# Interface variants of a minibinder against bacterial guanylate kinase

Target, bacterial guanylate kinase: MGTLFVVTGPSGAGKDSVIAKARDLGLSFASITTTSTRPMRPGEAEGNPYYFVSKEEFEQKIDRGEMIEYAEVYGNYYGSTRAEVERVLKGNDVVVVKVDPQGARTFKEMIPEAHTIFIKPPSFEALEHRLVHRASDAPEVIAKRLEVARQELENLEFWNTVIVNEEGKLEDAAKQLIAVVSK

Starting minibinder: MRYPSSPEELLEAVKEGLNNGEELYGNLLYYLMYHGDGELYGVGPAAAEYLAANIRRAAQIIKRSRGRLSEEEKEEIRRILKDAYEKSAEIYAQ

A model of the two together, with the target as the first chain:
């Protein structure tokens, strides 16, 4: 019924800031509630921030093909169930999920009609320097491997939409996101 | 191509990748780019930054060695990241 928008991009590209700014500008969308095996913490409840299940229950969901995607993080599973994605799409016109690029590929494989959006910084070289503090000059071999990895993550044929979040132009990037999801 | 998307996958990439420093560097950088702040899985900023700081230390060793790691450097990277995983897991569990 509704459309699933799968948003990804590296840290420092401002993915969350672009989404938050879009909401400030009036974009309305629903989010997928993650299922997790992490114990509930004080102040949390079922459905907020997660659906909380046992590890055994989660593993059964994996075995039954009920998970769209998942990861194990510090001994706990986190993932999106097919049922939750379907529930949210039935009740909402616009649904947004945030994942890494591999998660975006998984969502697209499982839900081919999903619209994939990559939010990128203007320069990956600047991002690399911020991520690897005070690094010496890289040898040509390492620079070559980094460029291949960058090209793989920026493969425009996979992404339905690429939004460049220019420094000082957060509102422009947010308006691009609104335009994409409102069509 | 498979890139690590969790601390556990990162440790596995380290164990498998010490003999190919170029590929290991790429895996560490990918993790920092997409998971270093812990945003996607609600890891929390303290645990995420502790692990990320030590991933940066390991990445710097690989970069300085130009991807050709000595046995001493391999053991150092292994120890740095194993210890960092264990400590960040403790922080996460709080």
């Amino acid at each position: 019924m509704g459309t699933l928008f799968v948003v990804t991009g590296p840290s420092g590209a401002g993915k969350d800031s672009v989404i938050a700014k879009a909401r400030d500008l009036g974009l309305s969308f629903a989010s997928i509630t993650t299922t997790s095996t992490r114990p509930m913490r004080p102040g949390e409840a079922e459905g907020n921030p997660y659906y909380f299940v046992s590890k055994e229950e989660f593993e059964q969901k994996i075995d039954r093909g009920e998970m769209i995607e998942y990861a194990e993080v510090y001994g706990n599973y986190y993932g999106s169930t097919r049922a939750e994605v379907e529930r949210v799409l039935k009740g909402n016109d616009v649904v947004v999920v945030k994942v890494d690029p591999q998660g975006a590929r998984t969502f697209k494989e499982m839900i081919p009609e999903a619209h994939t959006i990559f939010i990128k910084p203007p320069s990956f070289e600047a991002l690399e320097h911020r991520l690897v503090h005070r690094a010496s000059d890289a040898p040509e071999v390492i620079a070559k491997r980094l460029e291949v990895a960058r090209q793989e993550l920026e493969n425009l044929e996979f992404w339905n939409t690429v939004i460049v979040n220019e420094e000082g132009k957060l509102e422009d990037a947010a308006k691009q996101l609104i335009a994409v999801v409102s069509k | 191509m498979r890139y690590p998307s969790s601390p556990e996958e990162l440790l596995e990439a380290v164990k498998e990748g010490l003999n190919n420093g170029e590929e290991l560097y790429g895996n560490l950088l990918y993790y920092l780019m997409y998971h270093g702040d812990g945003e996607l899985y609600g890891v929390g900023p303290a645990a995420a930054e502790y692990l990320a700081a030590n991933i940066r230390r390991a990445a710097q060793i690989i970069k300085r060695s130009r991807g050709r790691l000595s046995e001493e450097e391999k053991e150092e990277i292994r120890r740095i990241l194993k210890d960092a995983y264990e400590k960040s897991a403790e922080i996460y569990a709080q």

All structures and effects on binding described here were computed, and none was measured experimentally.

## 1. G26A

G26A scored far below the starting design, which served as the first reference. Binder Gly26, in helix 2, had no stable target contact, and the variant could not be placed reliably on the target. The contacts did not explain the loss.

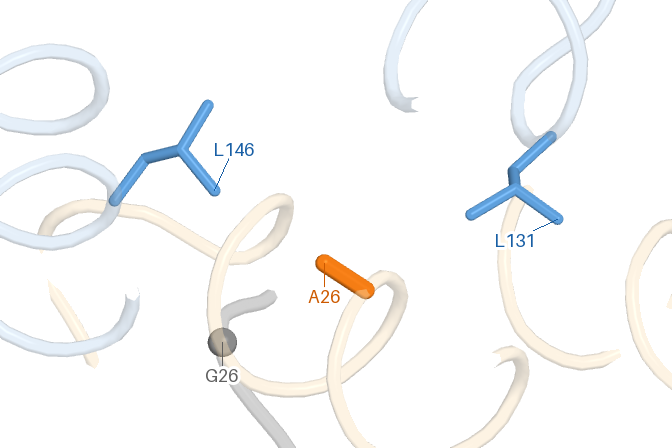
G26A overlaid on the reference pose near target Leu131 and Leu146, with the old residue gray, the new one orange and target residues blue. Throughout, dashed lines are the polar contacts of just the one model drawn; the discussion ignores those that don't recur across predictions.

## 2. E39I

E39I brought a large predicted loss. Binder loop residue Glu39 had formed a salt bridge with target Lys98 while lying near the like-charged Asp16. No dependable pose emerged with isoleucine, so losing the bridge may have outweighed any relief from repulsion.

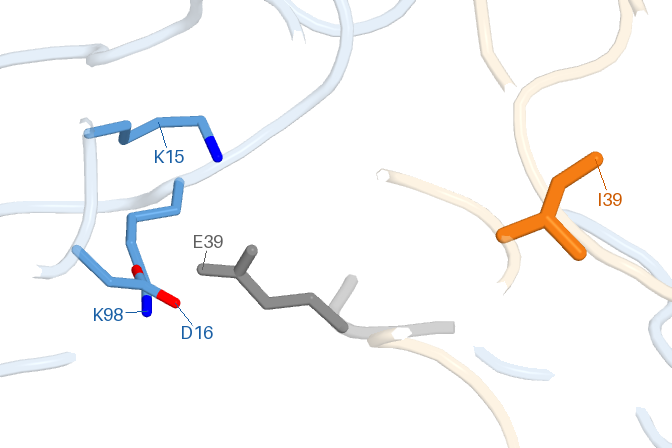
E39I overlaid on the reference pose beside target Lys15, Asp16 and Lys98.

## 3. Y92F

The Y92F variant ranked far worse than the reference. In binder helix 4, Tyr92 had rested against target Arg38 and Tyr74 and hydrogen-bonded to Asn76 and Tyr78. Phenylalanine lacks only the hydroxyl, suggesting that a polar group mattered here, although the variant's pose was uncertain.

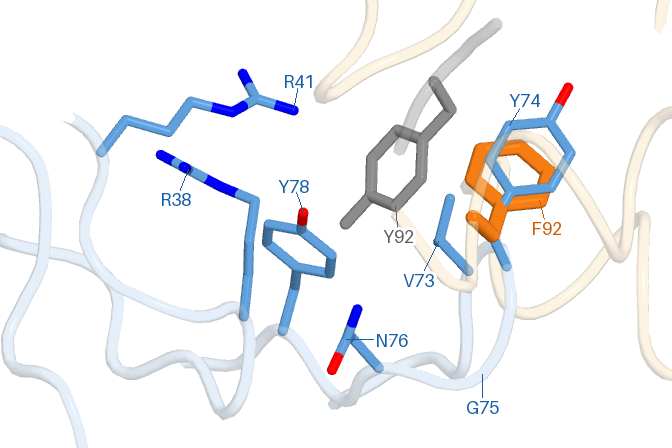
Y92F overlaid on the reference pose among target Arg38, Tyr74, Asn76 and Tyr78.

## 4. M33K and R56I

Together, M33K and R56I were predicted to diminish binding sharply. Binder Met33, in helix 2, had occupied a hydrophobic patch formed by target Pro10, Phe124, Leu127, Leu131 and Leu153. Binder Arg56, in helix 3, had lain against target Leu131 and Val132. Burying a charged lysine was plausibly costly, but the variant had no reliable pose and neither mutation was tested alone.

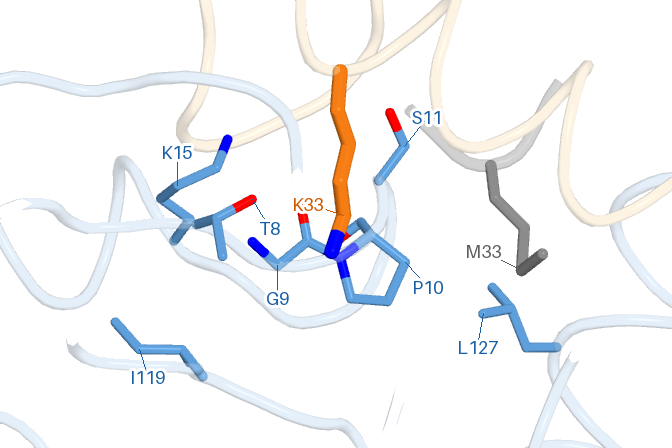
M33K overlaid on the reference pose near target Pro10, Ser11 and Leu127.

## 5. M1L and Y85R

Combining M1L with Y85R gave a large predicted loss. The binder's terminal Met1 had only grazed target Gln102, whereas its Tyr85, in helix 4, had pressed against target Tyr74. Lost aromatic packing seemed the likelier cause, though the paired mutations and an unresolved pose left this open.

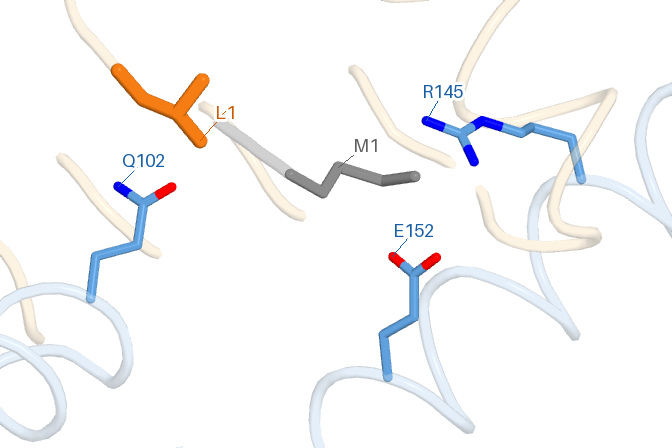
M1L overlaid on the reference pose near target Gln102, Arg145 and Glu152.

## 6. Y3M

Y3M scored far below the reference. Binder loop residue Tyr3 had hydrogen-bonded to target Gln102 through its backbone and to Glu152 through its side chain. Methionine cannot donate the latter bond, which may explain why no convincing complex was modelled.

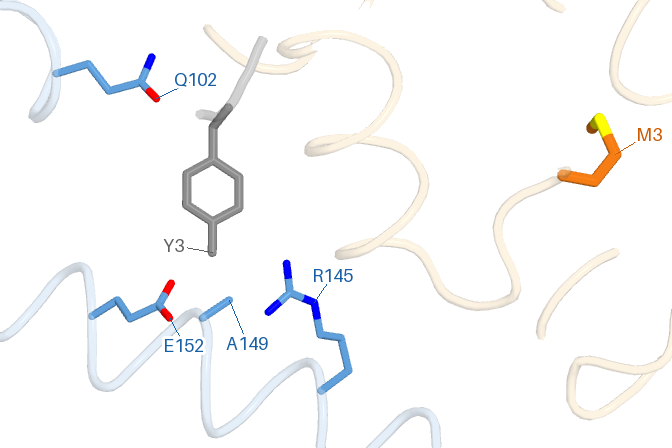
Y3M overlaid on the reference pose beside target Gln102 and Glu152.

## 7. Y3P and K63E

With Y3P and K63E, the design ranked far worse. Proline removed the binder hydroxyl that had reached target Glu152. In binder helix 3, Lys63 had formed a salt bridge with target Glu128 and contacted Asp137, acidic neighbours likely to repel glutamate. Either mutation could have been responsible, and the new pose was indeterminate.

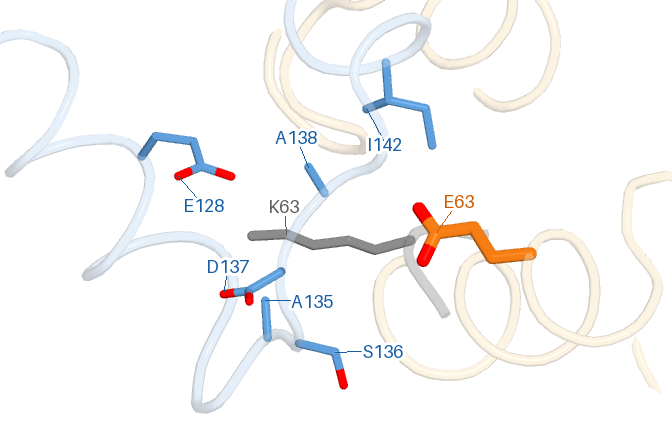
K63E overlaid on the reference pose near target Glu128, Ser136 and Asp137.

## 8. L29F

A large predicted loss followed L29F. Binder Leu29, in helix 2, had fitted against target Glu128 and Leu131. The variant yielded no trustworthy pose, perhaps because a bulkier, rigid ring could not be accommodated against that target helix.

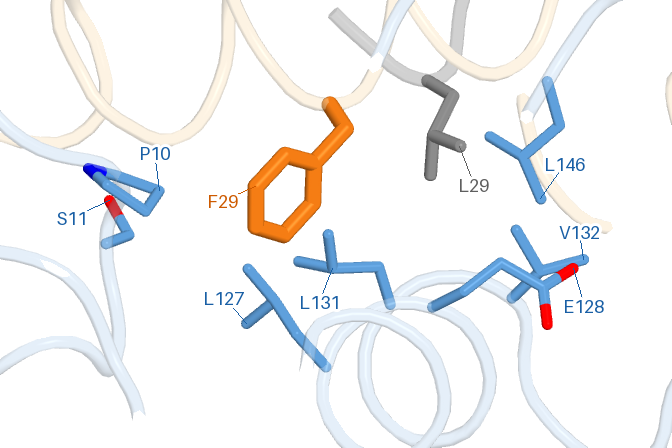
L29F overlaid on the reference pose beside target Glu128, Leu131 and Leu146.

## 9. Y3K and Y30N

The variant carrying Y3K and Y30N scored far below the reference. Binder Tyr30, in helix 2, had hydrogen-bonded to target Asp100 and leaned on Pro101 and Leu153, a span probably too long for asparagine. However, binder Tyr3 was also replaced, and no firm pose was available to help apportion the loss.

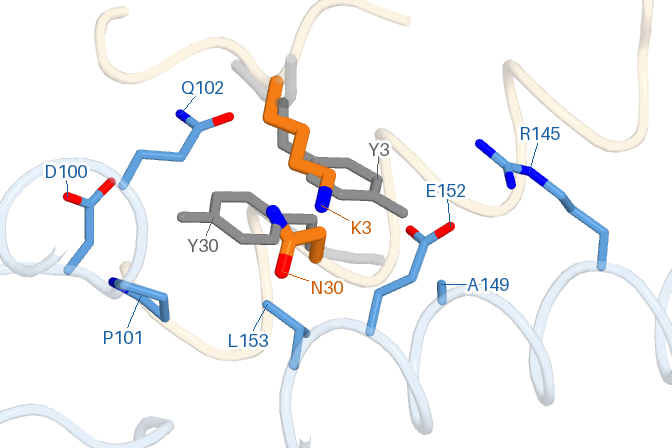
Y3K and Y30N overlaid on the reference pose near target Asp100, Pro101, Glu152 and Leu153.

## 10. Y92E

Y92E ranked better and became the reference. Binder Glu92 gave up the tyrosine's hydrogen bonds to target Asn76 and Tyr78, but kept contact with Tyr74 and formed a salt bridge with Arg41. This charge pairing probably supplied compensation that phenylalanine could not.

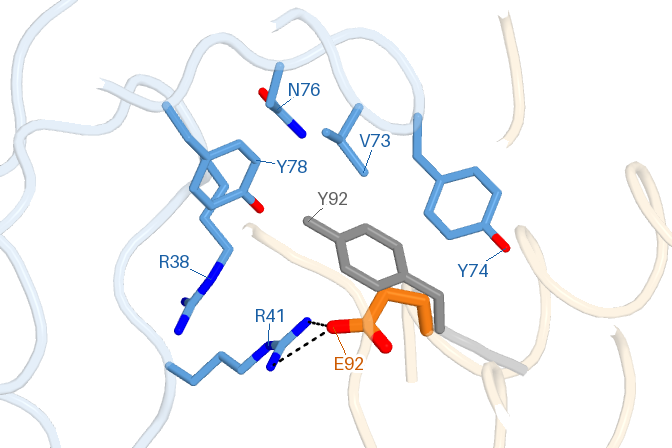
Y92E with target Arg41, Tyr74, Asn76 and Tyr78.

## 11. S5R

S5R was predicted to boost binding and was carried forward. Binder loop residue Ser5 had hydrogen-bonded to target Asp100 and Gln102. Arginine formed salt bridges with target Glu69 and Asp100 while resting against Gln102, so a long, positive side chain appeared to suit this acidic patch. Binder Tyr30 also gained a hydrogen bond to target Gln102.

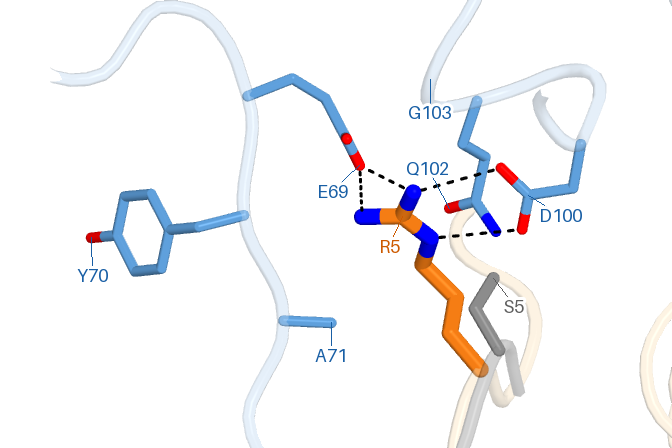
S5R with target Glu69, Asp100 and Gln102.

## 12. Y30R and Q60Y

Y30R with Q60Y scored below the new reference. The pose shifted, and binder Arg30 engaged target Gln151 and Glu152 in place of Asp100, Pro101, Gln102 and Leu153. In binder helix 3, Tyr60 lost the glutamine's hydrogen bond to the target Val132 backbone and found no lasting partner. A new salt bridge to target Glu152 apparently did not offset these combined changes.

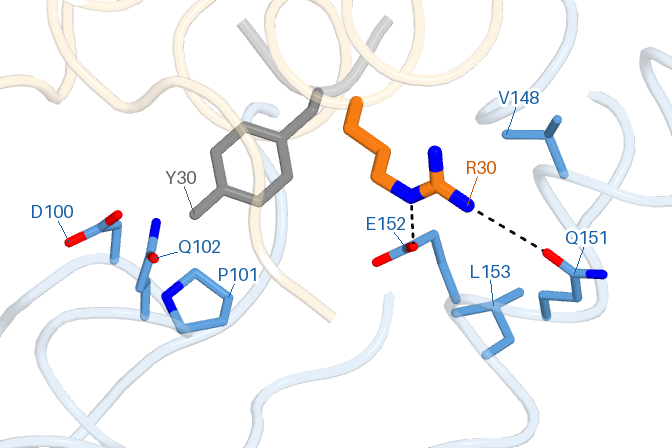
Y30R with target Asp100, Gln102, Gln151 and Glu152.

## 13. E22W

E22W produced a predicted loss. Binder Glu22, in helix 2, had lain against target Arg145, whereas tryptophan contacted Ile142. Removing an acid near that arginine may have contributed, as may the accompanying loss of the hydrogen bond between binder Tyr30 and target Asp100.

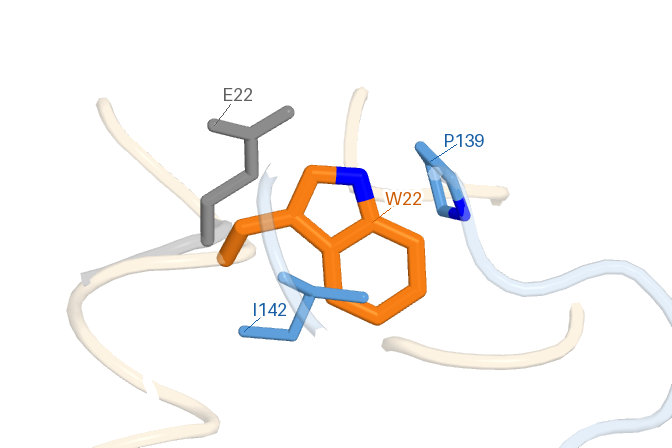
E22W near target Pro139 and Ile142, with the reference binder overlaid on the variant's pose.

## 14. M33I

M33I ranked worse than the reference. Binder Ile33 retained the methionine's contacts with target Pro10, Ser11, Phe124, Leu127 and Leu131, so the local contacts offered little explanation. The branched side chain may have disturbed its neighbours, since binder Leu29 lost contact with target Leu131 and binder Tyr30 lost its bond to target Asp100.

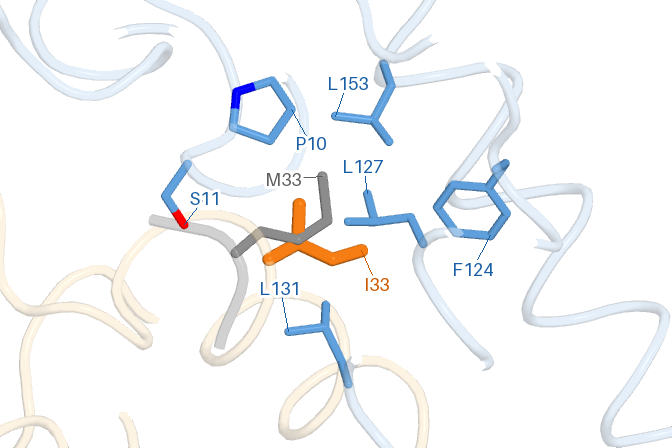
M33I with target Pro10, Phe124, Leu127 and Leu131.

## 15. Y30L and A59T

Y30L and A59T were jointly predicted to diminish binding. Binder Leu30 touched target Ala149 but reproduced neither the tyrosine's packing nor its hydrogen bonds. In binder helix 3, Thr59 lost the alanine's contact with target Val132. The result was consistent with a preference for tyrosine at position 30, without isolating it.

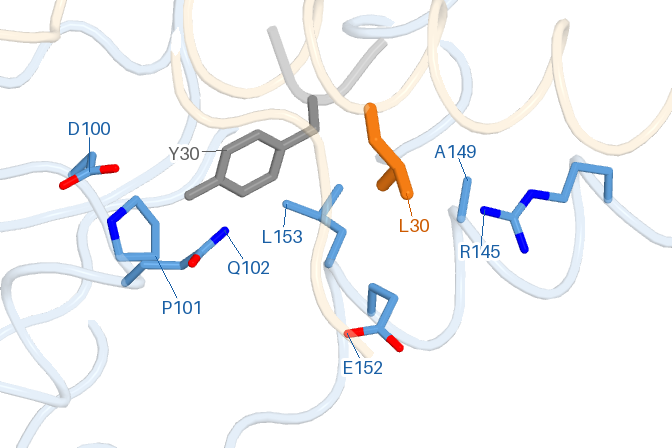
Y30L with target Asp100, Pro101, Gln102 and Ala149.

## 16. G67V

G67V left the ranking essentially unchanged and was not retained. Binder loop residue Gly67 had brushed target Ile142, and valine made similarly marginal contact with Arg145, suggesting a peripheral position.

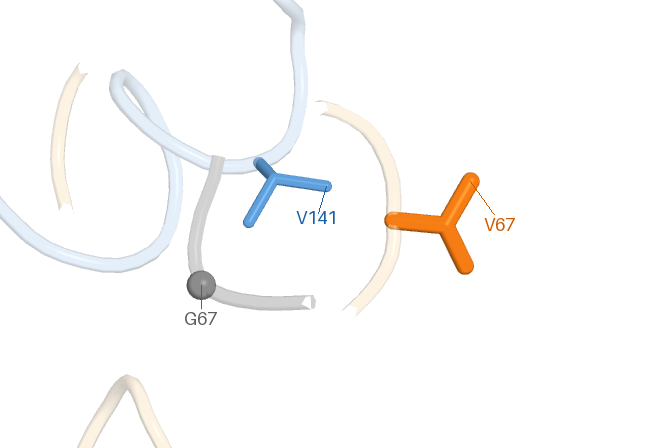
G67V near target Val141, with the reference binder overlaid on the variant's pose.

## 17. G26A and G44P

G26A with G44P gave a predicted gain, and both were carried forward. Neither glycine had made a persistent target contact. Binder Ala26 now met target Arg145, and the binder's loop residue Pro44 sat against target Arg41. Target Arg145 also gained a hydrogen bond from binder Tyr3 and a salt bridge with binder Glu23.

G26A alone had ranked far worse in the starting design, so its effect probably depended on context. Proline may have stiffened the loop, or Arg5 and Glu92 may have steadied the binder's pose, but no variant separated these possibilities.

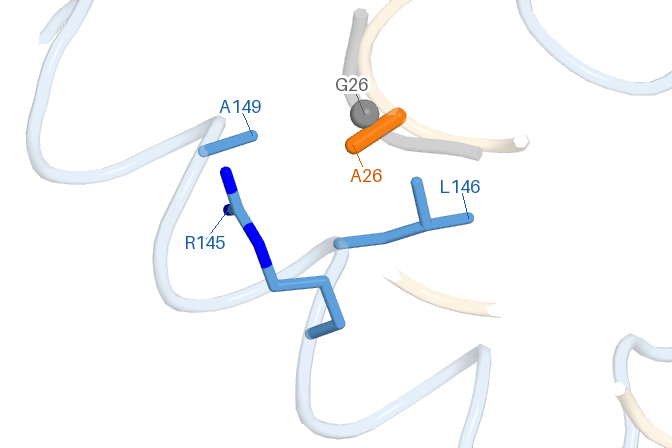
G26A with target Arg145, Leu146 and Ala149.

## 18. L32I

L32I scored below the updated reference. Both side chains at this binder helix 2 position contacted target Leu131. The cost may have been indirect, because binder Tyr25, Leu29 and Tyr30 lost, respectively, packing against target Glu128, packing against Phe124 and the hydrogen bond to Asp100. Isoleucine's branching near the backbone also generally suits helices less well.

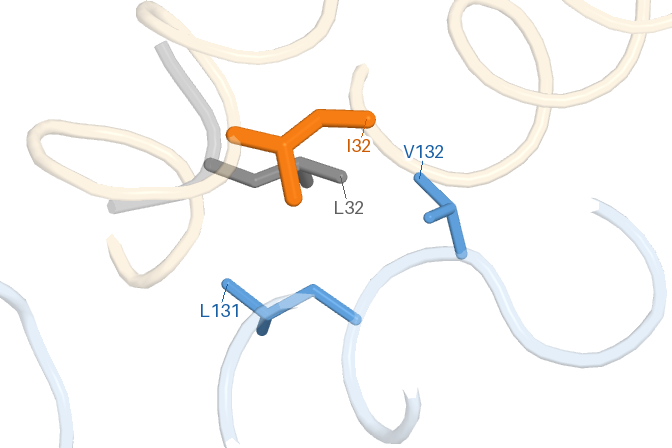
L32I with target Leu131 and Val132.

## The final design and the target's preferences

The best design was variant 17, which carried S5R, G26A, G44P and Y92E. It ranked far better than the start, and its interface was predicted with confidence.

Final sequence: MRYPRSPEELLEAVKEGLNNGEELYANLLYYLMYHGDGELYGVPPAAAEYLAANIRRAAQIIKRSRGRLSEEEKEEIRRILKDAYEKSAEIEAQ

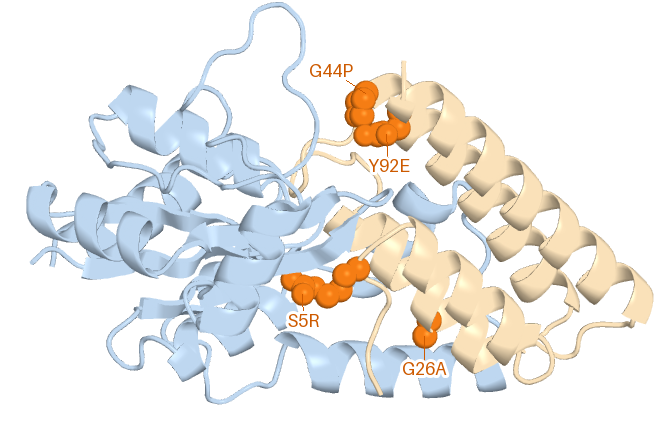
The final complex, with the target pale blue, the binder pale orange and side chains that differ from the start shown as orange spheres.

The predictions favored a hydrophobic face on binder helix 2, with Leu29, Leu32 and Met33 gathered around target Leu131. Beside it, binder Tyr30 combined ring packing with a hydrogen bond to target Asp100, a bond missing from several lower-ranked variants. Binder Tyr3 supplied a hydroxyl for target Glu152.

Around this core, the favored charges complemented the target: arginine at binder position 5 for target Glu69 and Asp100, and glutamate at binder position 92 for target Arg41. Binder Lys63 opposite target Glu128, Tyr85 against target Tyr74, and the compact Ala26 and Pro44 were supported only by paired mutations.

The predictions argued against phenylalanine at binder position 29, isoleucine at 32 or 33, tryptophan at 22, and the nonpolar replacements tried at 3, 39 and 92. Even conservative mutations in helix 2 ranked worse, suggesting that side-chain shape mattered there as well as hydrophobicity.